# Reshaping a nanobody against a VbhA domain protein

The target was an antitoxin VbhA domain-containing protein from Clostridioides, possibly just one domain of it.

Target sequence: MEEYLIKNTTKEQRREFVNGALAIGSIDSREPELDVKKLMDEYVDGNKELEDVRIEIIKLYERKYNVKKEN

Starting nanobody: QVQLQESGGGSVQPGGSLTLSCAASGYSTYFLVFGWFRQAPGKENEGVAAIAIFFSIETYADSVKGRFTISRDNAKDTVYLRMNSLKPEDTAIYYCASLFFSLDDRHFRIYWGQGTQVTVSS

Modelled complex:
């Protein structure tokens, strides 16, 4: 069962997921860009499934930046 | 039941290389969120490298940039940490961590592996 789907979660659980992912992913203390944060909130608010948000974030980074620009 | 298994630790001389592996079992998702953390004796746990699900990019602590590379094998649910140009300061127990849904309490929780020792000395 896919436990992260909107139909299987509450808003609080989706916030837990996003917060956990940020805790693991924020190694160098850098905050995600505002447009990335807005996309993550689309999942939390139940407007977009997590996989769709992930795909949009990948496209955003491919358009704006090299994936290793900050490194 | 979710389990994380680290491997690949060991002893090397300064300037040497090691590759750590973290394999997830009992985990099935469209997203993987993995991080490598380390704890040296007498020091706090620190983040080393991560593949963050929302960025689909690699992030690194400043102290390892240009020397360490995190990667994922899509076919095996395995994450790697390639460590080059190792220094004595890299000596630590290295842990992998990942985010999973806990069926016991129905919360998303961070799971940790058991740790693998990396020692860099002359």
């Amino acid at each position: 069962m896919e436990e992260y789907l909107i139909k299987n979660t509450t808003k609080e659980q989706r916030r837990e997921f996003v917060n956990g992912a940020l805790a693991i992913g924020s190694i160098d203390s850098r905050e995600p860009e505002l447009d990335v944060k807005k996309l993550m909130d689309e999942y939390v608010d139940g407007n977009k499934e997590l996989e769709d948000v992930r795909i949009e974030i990948i496209k955003l980074y491919e358009r704006k930046y090299n994936v290793k620009k900050e490194n | 039941q979710v389990q994380l298994q680290e491997s690949g630790g060991g002893s090397v001389q300064p300037g040497g290389s090691l590759t750590l592996s973290c394999a997830a079992s009992g985990y099935s998702t469209y997203f993987l969120v993995f991080g490598w953390f380390r704890q040296a004796p007498g020091k706090e746990n620190e983040g080393v490298a991560a593949i963050a699900i929302f960025f689909s990019i690699e992030t690194y602590a400043d102290s390892v940039k240009g020397r360490f590379t995190i990667s994922r094998d899509n076919a095996k649910d395995t994450v790697y940490l390639r460590m080059n140009s190792l220094k004595p300061e890299d000596t630590a127990i290295y842990y992998c961590a990942s985010l999973f849904f806990s069926l016991d309490d129905r919360h998303f929780r961070i799971y940790w592996g058991q740790g693998t020792q990396v020692t860099v000395s002359s």

The site centred on the target helix bearing Gln13, Glu16, Phe17, Gly20, Ala21 and Ile24. The nanobody's CDR3 lay along it, while CDR2 reached the target's Leu50 and Tyr61. Residues are numbered sequentially along each chain, not by an antibody scheme.

Every structure and every effect on binding here was computed, not measured. Each candidate carried one replacement in the binder and was compared with the running best, initially the starting nanobody.

## Histidine in place of Leu99

The His99 variant showed reduced predicted binding to the target. Leu99, in CDR3, had rested against the target's Phe17, Gly20 and Ala21, a nonpolar stretch of helix. With histidine, no reliable complex emerged. A polar ring probably suits that patch poorly, since it offers few hydrogen-bonding partners.

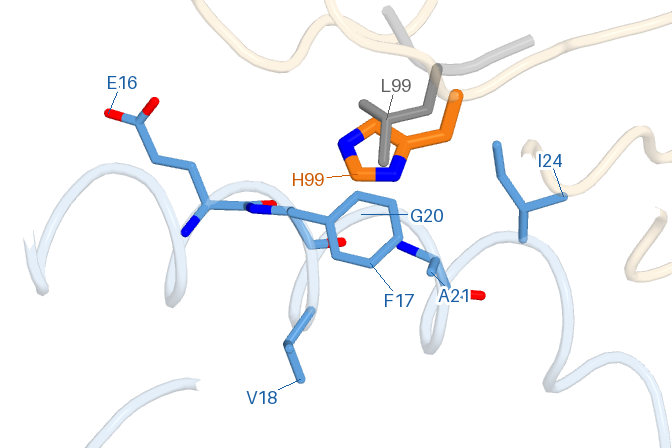
Histidine (orange) in place of Leu99 (gray), with target residues in blue, including Phe17, Gly20 and Ala21. These views use one predicted model apiece and draw its polar contacts as dashes; the text counts only contacts that most of the models share.

## Tryptophan in place of Ile53

Carrying Trp53, the binder formed a weaker predicted interaction than the running best. Ile53, in CDR2, had no consistent contact with the target, and the variant's position on the target was uncertain. The large indole may have crowded the loop, though no lost contact accounts for the result.

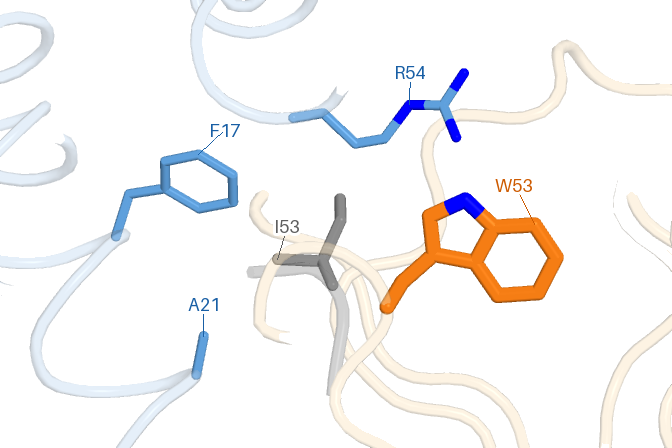
Tryptophan in place of Ile53, with the target's Phe17, Ala21 and Arg54.

## Valine in place of Ser98

Set against the running best, this candidate's predicted binding was judged far worse. Ser98, at the base of CDR3, had only grazed the target's Ile24, and valine left no dependable binding arrangement. So light a contact hardly explains the drop. Perhaps the loop needs a small or polar residue here to hold its shape.

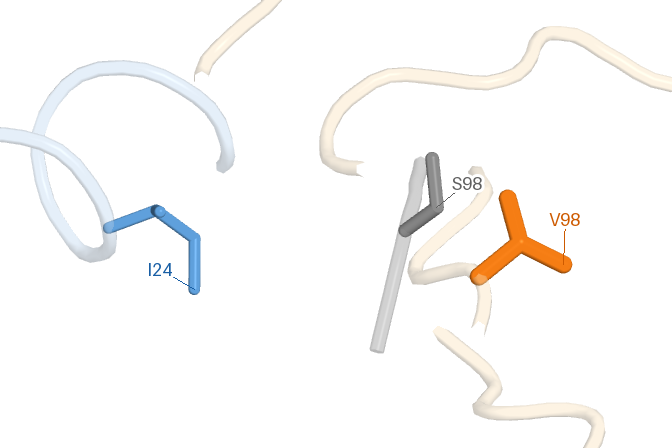
Valine in place of Ser98, with the target's Ile24.

## Tyrosine in place of Phe101

In a word, the prediction for Tyr101 was worse. Phe101, in CDR3, had leaned on Glu3 in the target's N-terminal loop, whereas the variant could not be placed with confidence. Tyrosine adds only a hydroxyl, which suggests that extra length or polarity at the ring's tip was unwelcome.

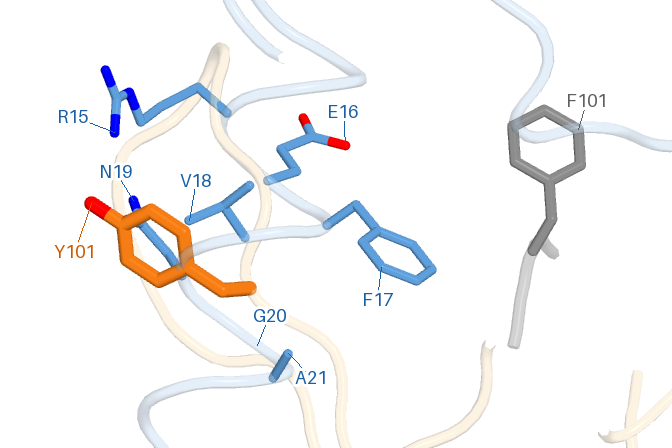
Tyrosine in place of Phe101, laid onto the earlier design's pose, with target residues Arg15 to Ala21.

## Isoleucine in place of Tyr30

With this replacement, the binder was expected to bind far worse. Tyr30, in CDR1, had no lasting target contact at this stage, yet isoleucine left the whole complex in doubt. The contacts offer no explanation, although the aromatic ring may help organize CDR1.

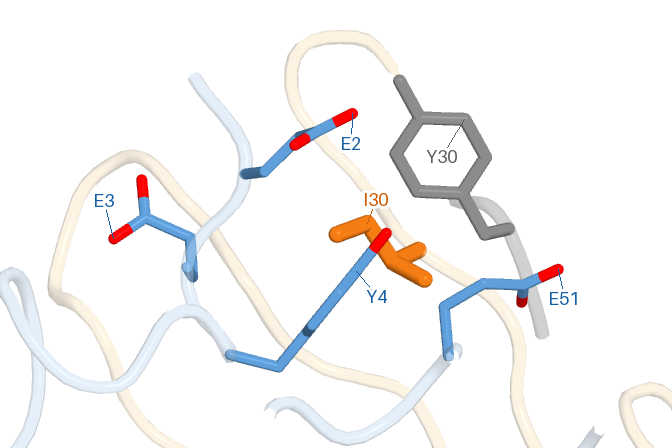
Isoleucine in place of Tyr30, laid onto the earlier design's pose, with the target's Glu2, Glu3, Tyr4 and Glu51.

## Tyrosine in place of Phe54

Against the running best, the Tyr54 variant lost on predicted affinity. Phe54, in CDR2, had sat against the target's helical Leu50, and the variant found no convincing fit. Burying a hydroxyl without a partner is costly, which may be why this hydrophobic contact favored the plain ring.

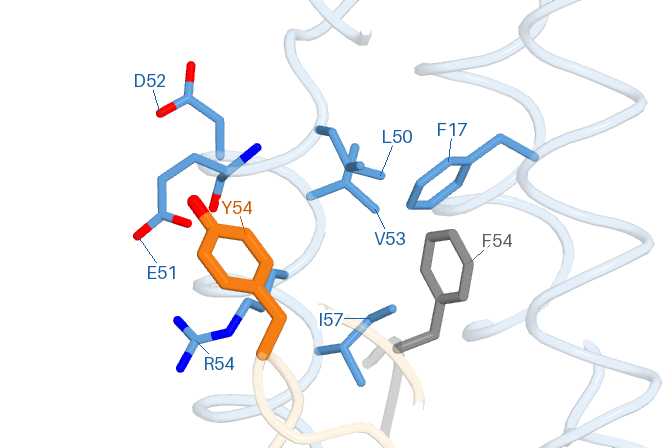
Tyrosine in place of Phe54, laid onto the earlier design's pose, with target residues including Leu50, Arg54 and Ile57.

## Serine in place of Phe101

The Ser101 variant showed sharply reduced predicted binding. Serine removed the ring that had met the target's Glu3, and no trustworthy complex remained. Together with the milder loss for tyrosine, this suggests that the position needs bulk, preferably without a polar group.

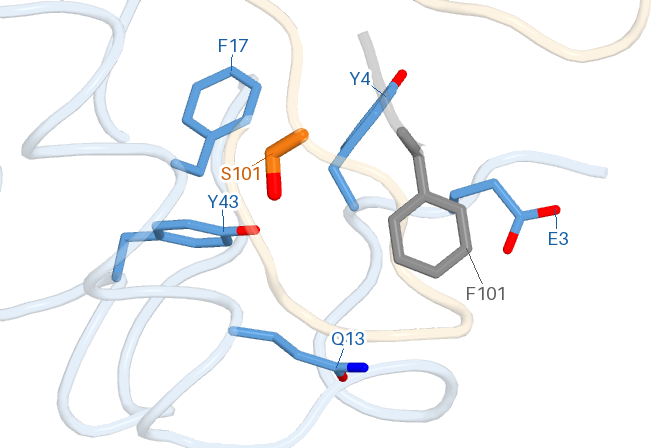
Serine in place of Phe101, laid onto the earlier design's pose, with target residues including Glu3, Tyr4 and Phe17.

## Tryptophan in place of Thr29

Carrying Trp29, the binder made a weaker modelled interaction than the running best. Thr29, in CDR1, had not consistently touched the target, and the variant's docking was unresolved. The cause is unclear, but so large a side chain could have disturbed the loop.

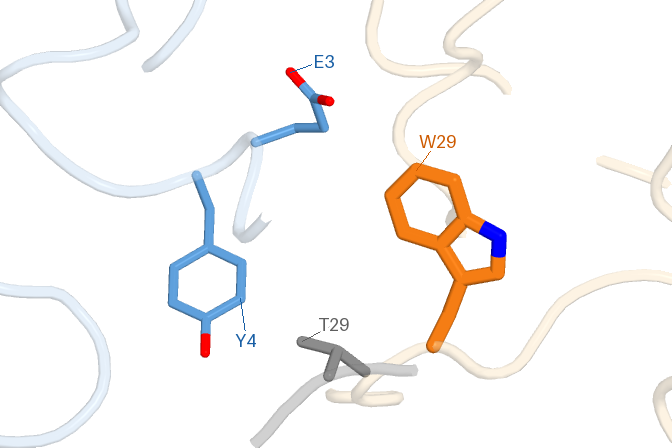
Tryptophan in place of Thr29, laid onto the earlier design's pose, with the target's Glu3 and Tyr4.

## Arginine in place of Glu58

When the Arg58 variant was compared with the running best, its computed binding was judged worse. The binder's Glu58, in CDR2, had no regular partner on the target, and reversing its charge left the binding mode uncertain. Positive charge might seem attractive against a glutamate-rich target, but it brought no predicted benefit here, and the contacts do not say why.

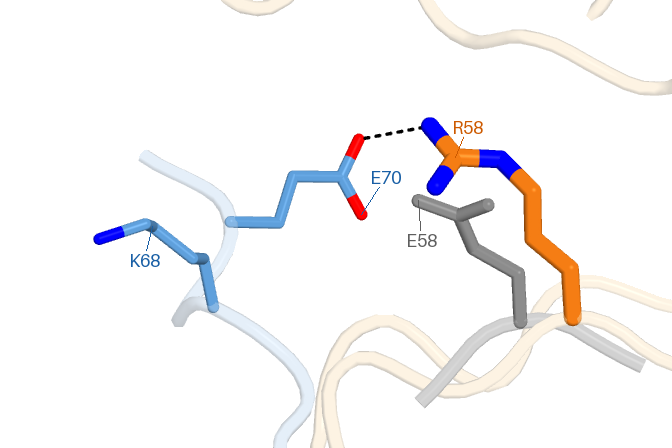
Arginine in place of Glu58, with the target's Lys68 and Glu70.

## Isoleucine in place of Leu103

The one-word prediction for Ile103 was better. Neither leucine nor isoleucine at this CDR3 position kept a contact with the target, so any benefit was presumably indirect. Isoleucine branches closer to the backbone and may have steadied the loop. The replacement was carried forward, and this candidate became the running best.

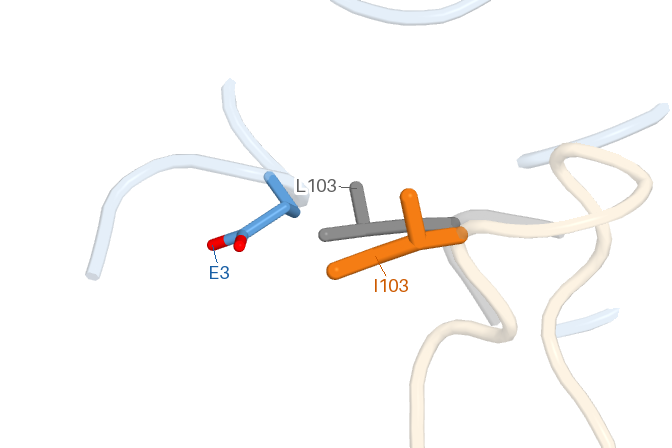
Isoleucine in place of Leu103, with the target's Glu3.

## Alanine in place of Val33

Once Ala33 was introduced, the binder was predicted to bind far worse. Val33, in CDR1, had nestled against the target's Ala21 and Ile24, and the alanine variant had no well-defined placement. Trimming the side chain probably left a gap against this hydrophobic face of the helix.

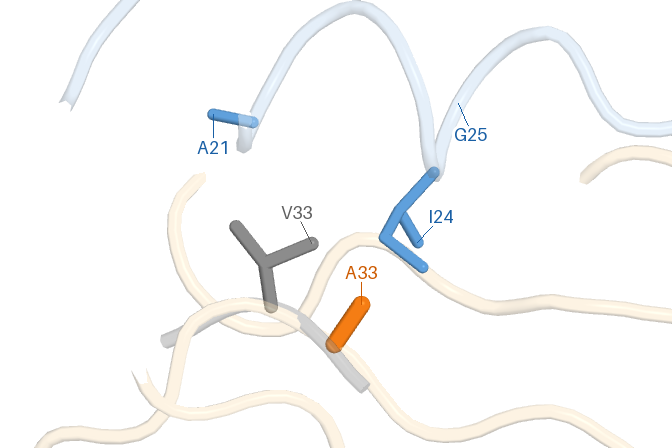
Alanine in place of Val33, with the target's Ala21, Ile24 and Gly25.

## Asparagine in place of Phe108

The Asn108 variant lost heavily to the running best on predicted affinity. Phe108, in CDR3, had fitted among the target's Tyr4, Gln13, Glu16 and Phe17, with a backbone hydrogen bond to Glu16. Asparagine gave no credible complex. A small amide probably cannot replace a broad ring bridging the helix and the N-terminal loop.

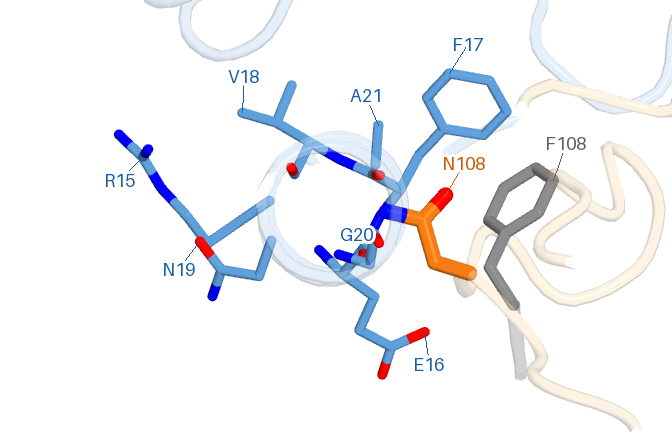
Asparagine in place of Phe108, laid onto the earlier design's pose, with target residues including Glu16 and Phe17.

## Aspartate in place of Ser56

The Asp56 variant showed reduced binding in the prediction. Ser56, in CDR2, had lain against the target's Ile58, and aspartate gave up that contact, plausibly because a charge is a poor neighbor for isoleucine. Elsewhere, the binder's Phe54 gained a backbone hydrogen bond to the target's Arg54, and its Phe55 reached the target's Met40. Those additions did not add up to a better design.

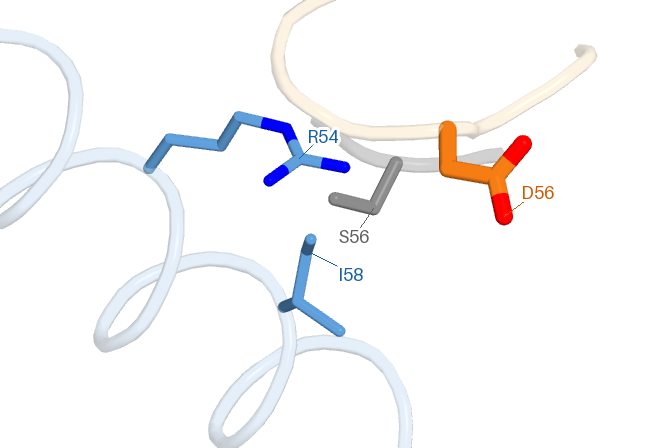
Aspartate in place of Ser56, with the old binder laid onto the new pose beside the target's Arg54 and Ile58.

## Leucine in place of Ile57

Carrying Leu57, the binder formed a much stronger predicted interaction than the running best. The binder's Ile57, in CDR2, had by now only brushed the target's Tyr61, whereas leucine settled against the target's Ile58. Leucine branches farther from the backbone, which may have let it reach this hydrophobic spot on the helix.

Other contacts shifted too. The binder's Phe55 picked up the target's Glu31, and framework Asp62 gained a backbone hydrogen bond to the target's Asp28, while the binder's Ala50 lost touch with the target's Ile27. The gain may therefore reflect a wider reseating of the loop. Leu57 joined Ile103 in the new running best.

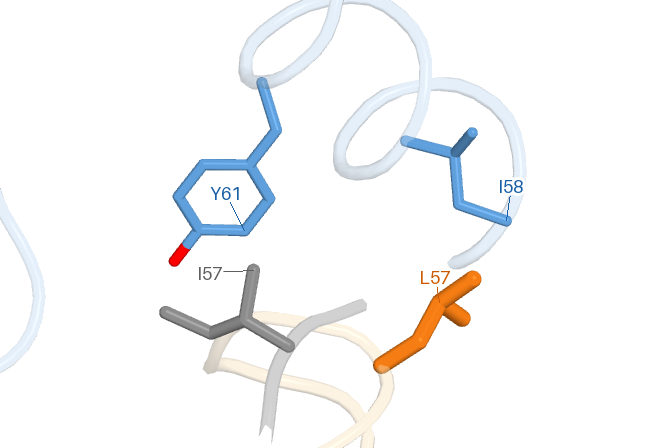
Leucine in place of Ile57, with the target's Ile58 and Tyr61.

## Glutamate in place of Phe55

Measured against the running best by prediction alone, the Glu55 variant was judged far worse. Phe55, in CDR2, had been cradled by the target's Leu22, Gly25, Ser26, Arg30, Glu31 and Pro32, where the helix gives way to a loop. Glutamate produced no reliable fit. Despite the nearby arginine, this niche seems to call for a flat, nonpolar ring, and the target's Glu31 may also repel an acid.

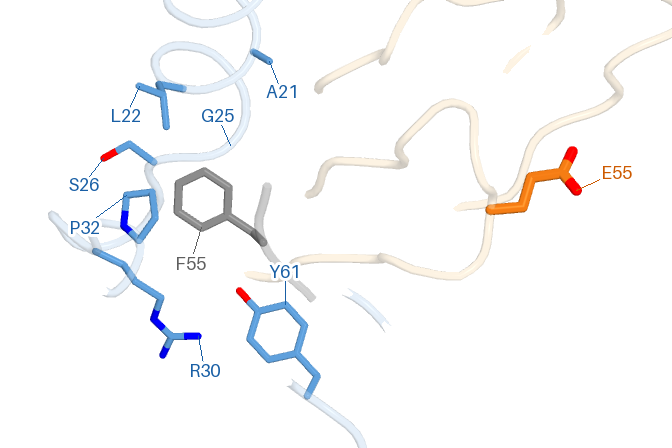
Glutamate in place of Phe55, laid onto the earlier design's pose, with target residues including Leu22, Arg30 and Pro32.

## Isoleucine in place of Phe108

Summed up briefly, the prediction for Ile108 was far worse. In the running best, Phe108 touched the target's Glu3 and Thr9 as well as Tyr4, Gln13, Glu16 and Phe17, and kept its backbone hydrogen bond. Isoleucine, like asparagine, left the complex unresolved. Hydrophobicity alone was apparently not enough, so the ring's size and shape probably matter.

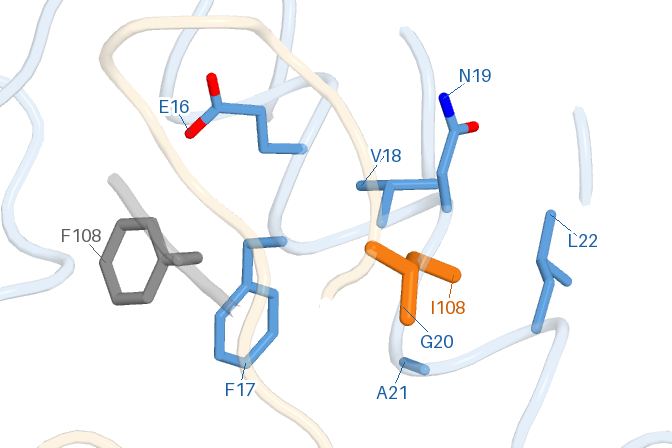
Isoleucine in place of Phe108, laid onto the earlier design's pose, with target residues Glu16 to Leu22.

## Aspartate in place of Tyr30

With Asp30, the binder was expected to bind far worse. Tyr30 now rested on the target's Met1, a contact that aspartate did not keep. The binder's Leu32 also lost the target's Tyr4 and Phe17, and its Ile53 lost the target's Leu50. Since isoleucine had also fared badly here, the ring may support neighboring contacts. Repulsion from the target's acidic N-terminus could have added to the loss.

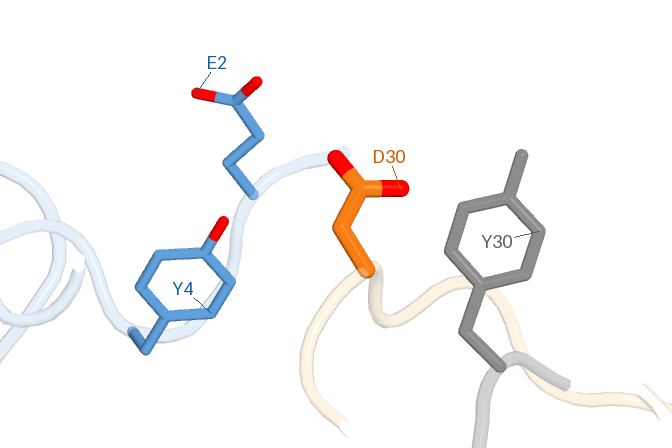
Aspartate in place of Tyr30, with the old binder laid onto the new pose beside the target's Glu2 and Tyr4.

## The resulting design

The best design overall carried leucine in place of Ile57 and isoleucine in place of Leu103. Its predicted binding was far better than the starting nanobody's, and its interface was modelled with confidence.

Final sequence: QVQLQESGGGSVQPGGSLTLSCAASGYSTYFLVFGWFRQAPGKENEGVAAIAIFFSLETYADSVKGRFTISRDNAKDTVYLRMNSLKPEDTAIYYCASLFFSIDDRHFRIYWGQGTQVTVSS

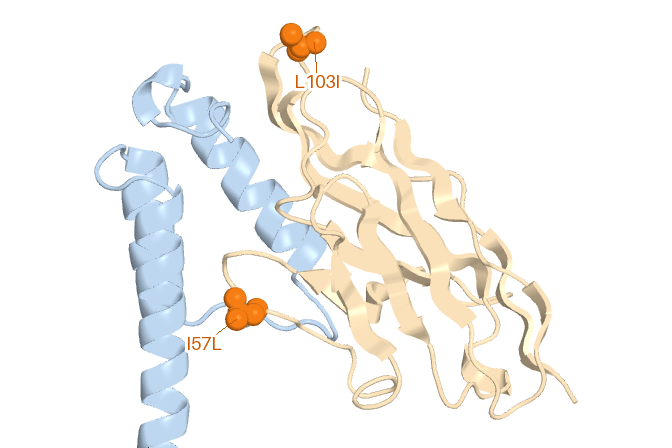
The whole final complex, with the target in pale blue, the binder in pale orange, and the Leu57 and Ile103 side chains as orange spheres.

## What this target wants from a binder

The predictions favor nonpolar cover for the target's Phe17, Gly20, Ala21 and Ile24, supplied by the binder's Val33 and Leu99 with help from Phe37, Ala50 and Ile110. The binder's Arg106 and His107 add hydrogen bonds to the target's Gln13 and Glu16, though neither was varied.

Aromatic rings appear to anchor the surrounding surface. The binder's Phe108 fits beside the target's Tyr4 and Phe17, Phe55 occupies the niche from Leu22 to Pro32, and Phe54 meets the target's Val18, Ala21, Met40, Leu50 and Ile57. The binder's Phe101 and Tyr30 cover the target's N-terminus. Leucine is favored at binder position 57, against the target's Ile58, and isoleucine at 103, despite having no steady contact.

The predictions argue against shrinking Val33, making position 99 polar, removing the ring at 30, 55, 101 or 108, or adding a hydroxyl at 54 or 101. They also disfavor acids at 30, 55 and 56, arginine at 58, tryptophan at 29 or 53, and valine at 98. Both computed gains came from swapping leucine and isoleucine, which changed a side chain's shape while preserving its chemistry.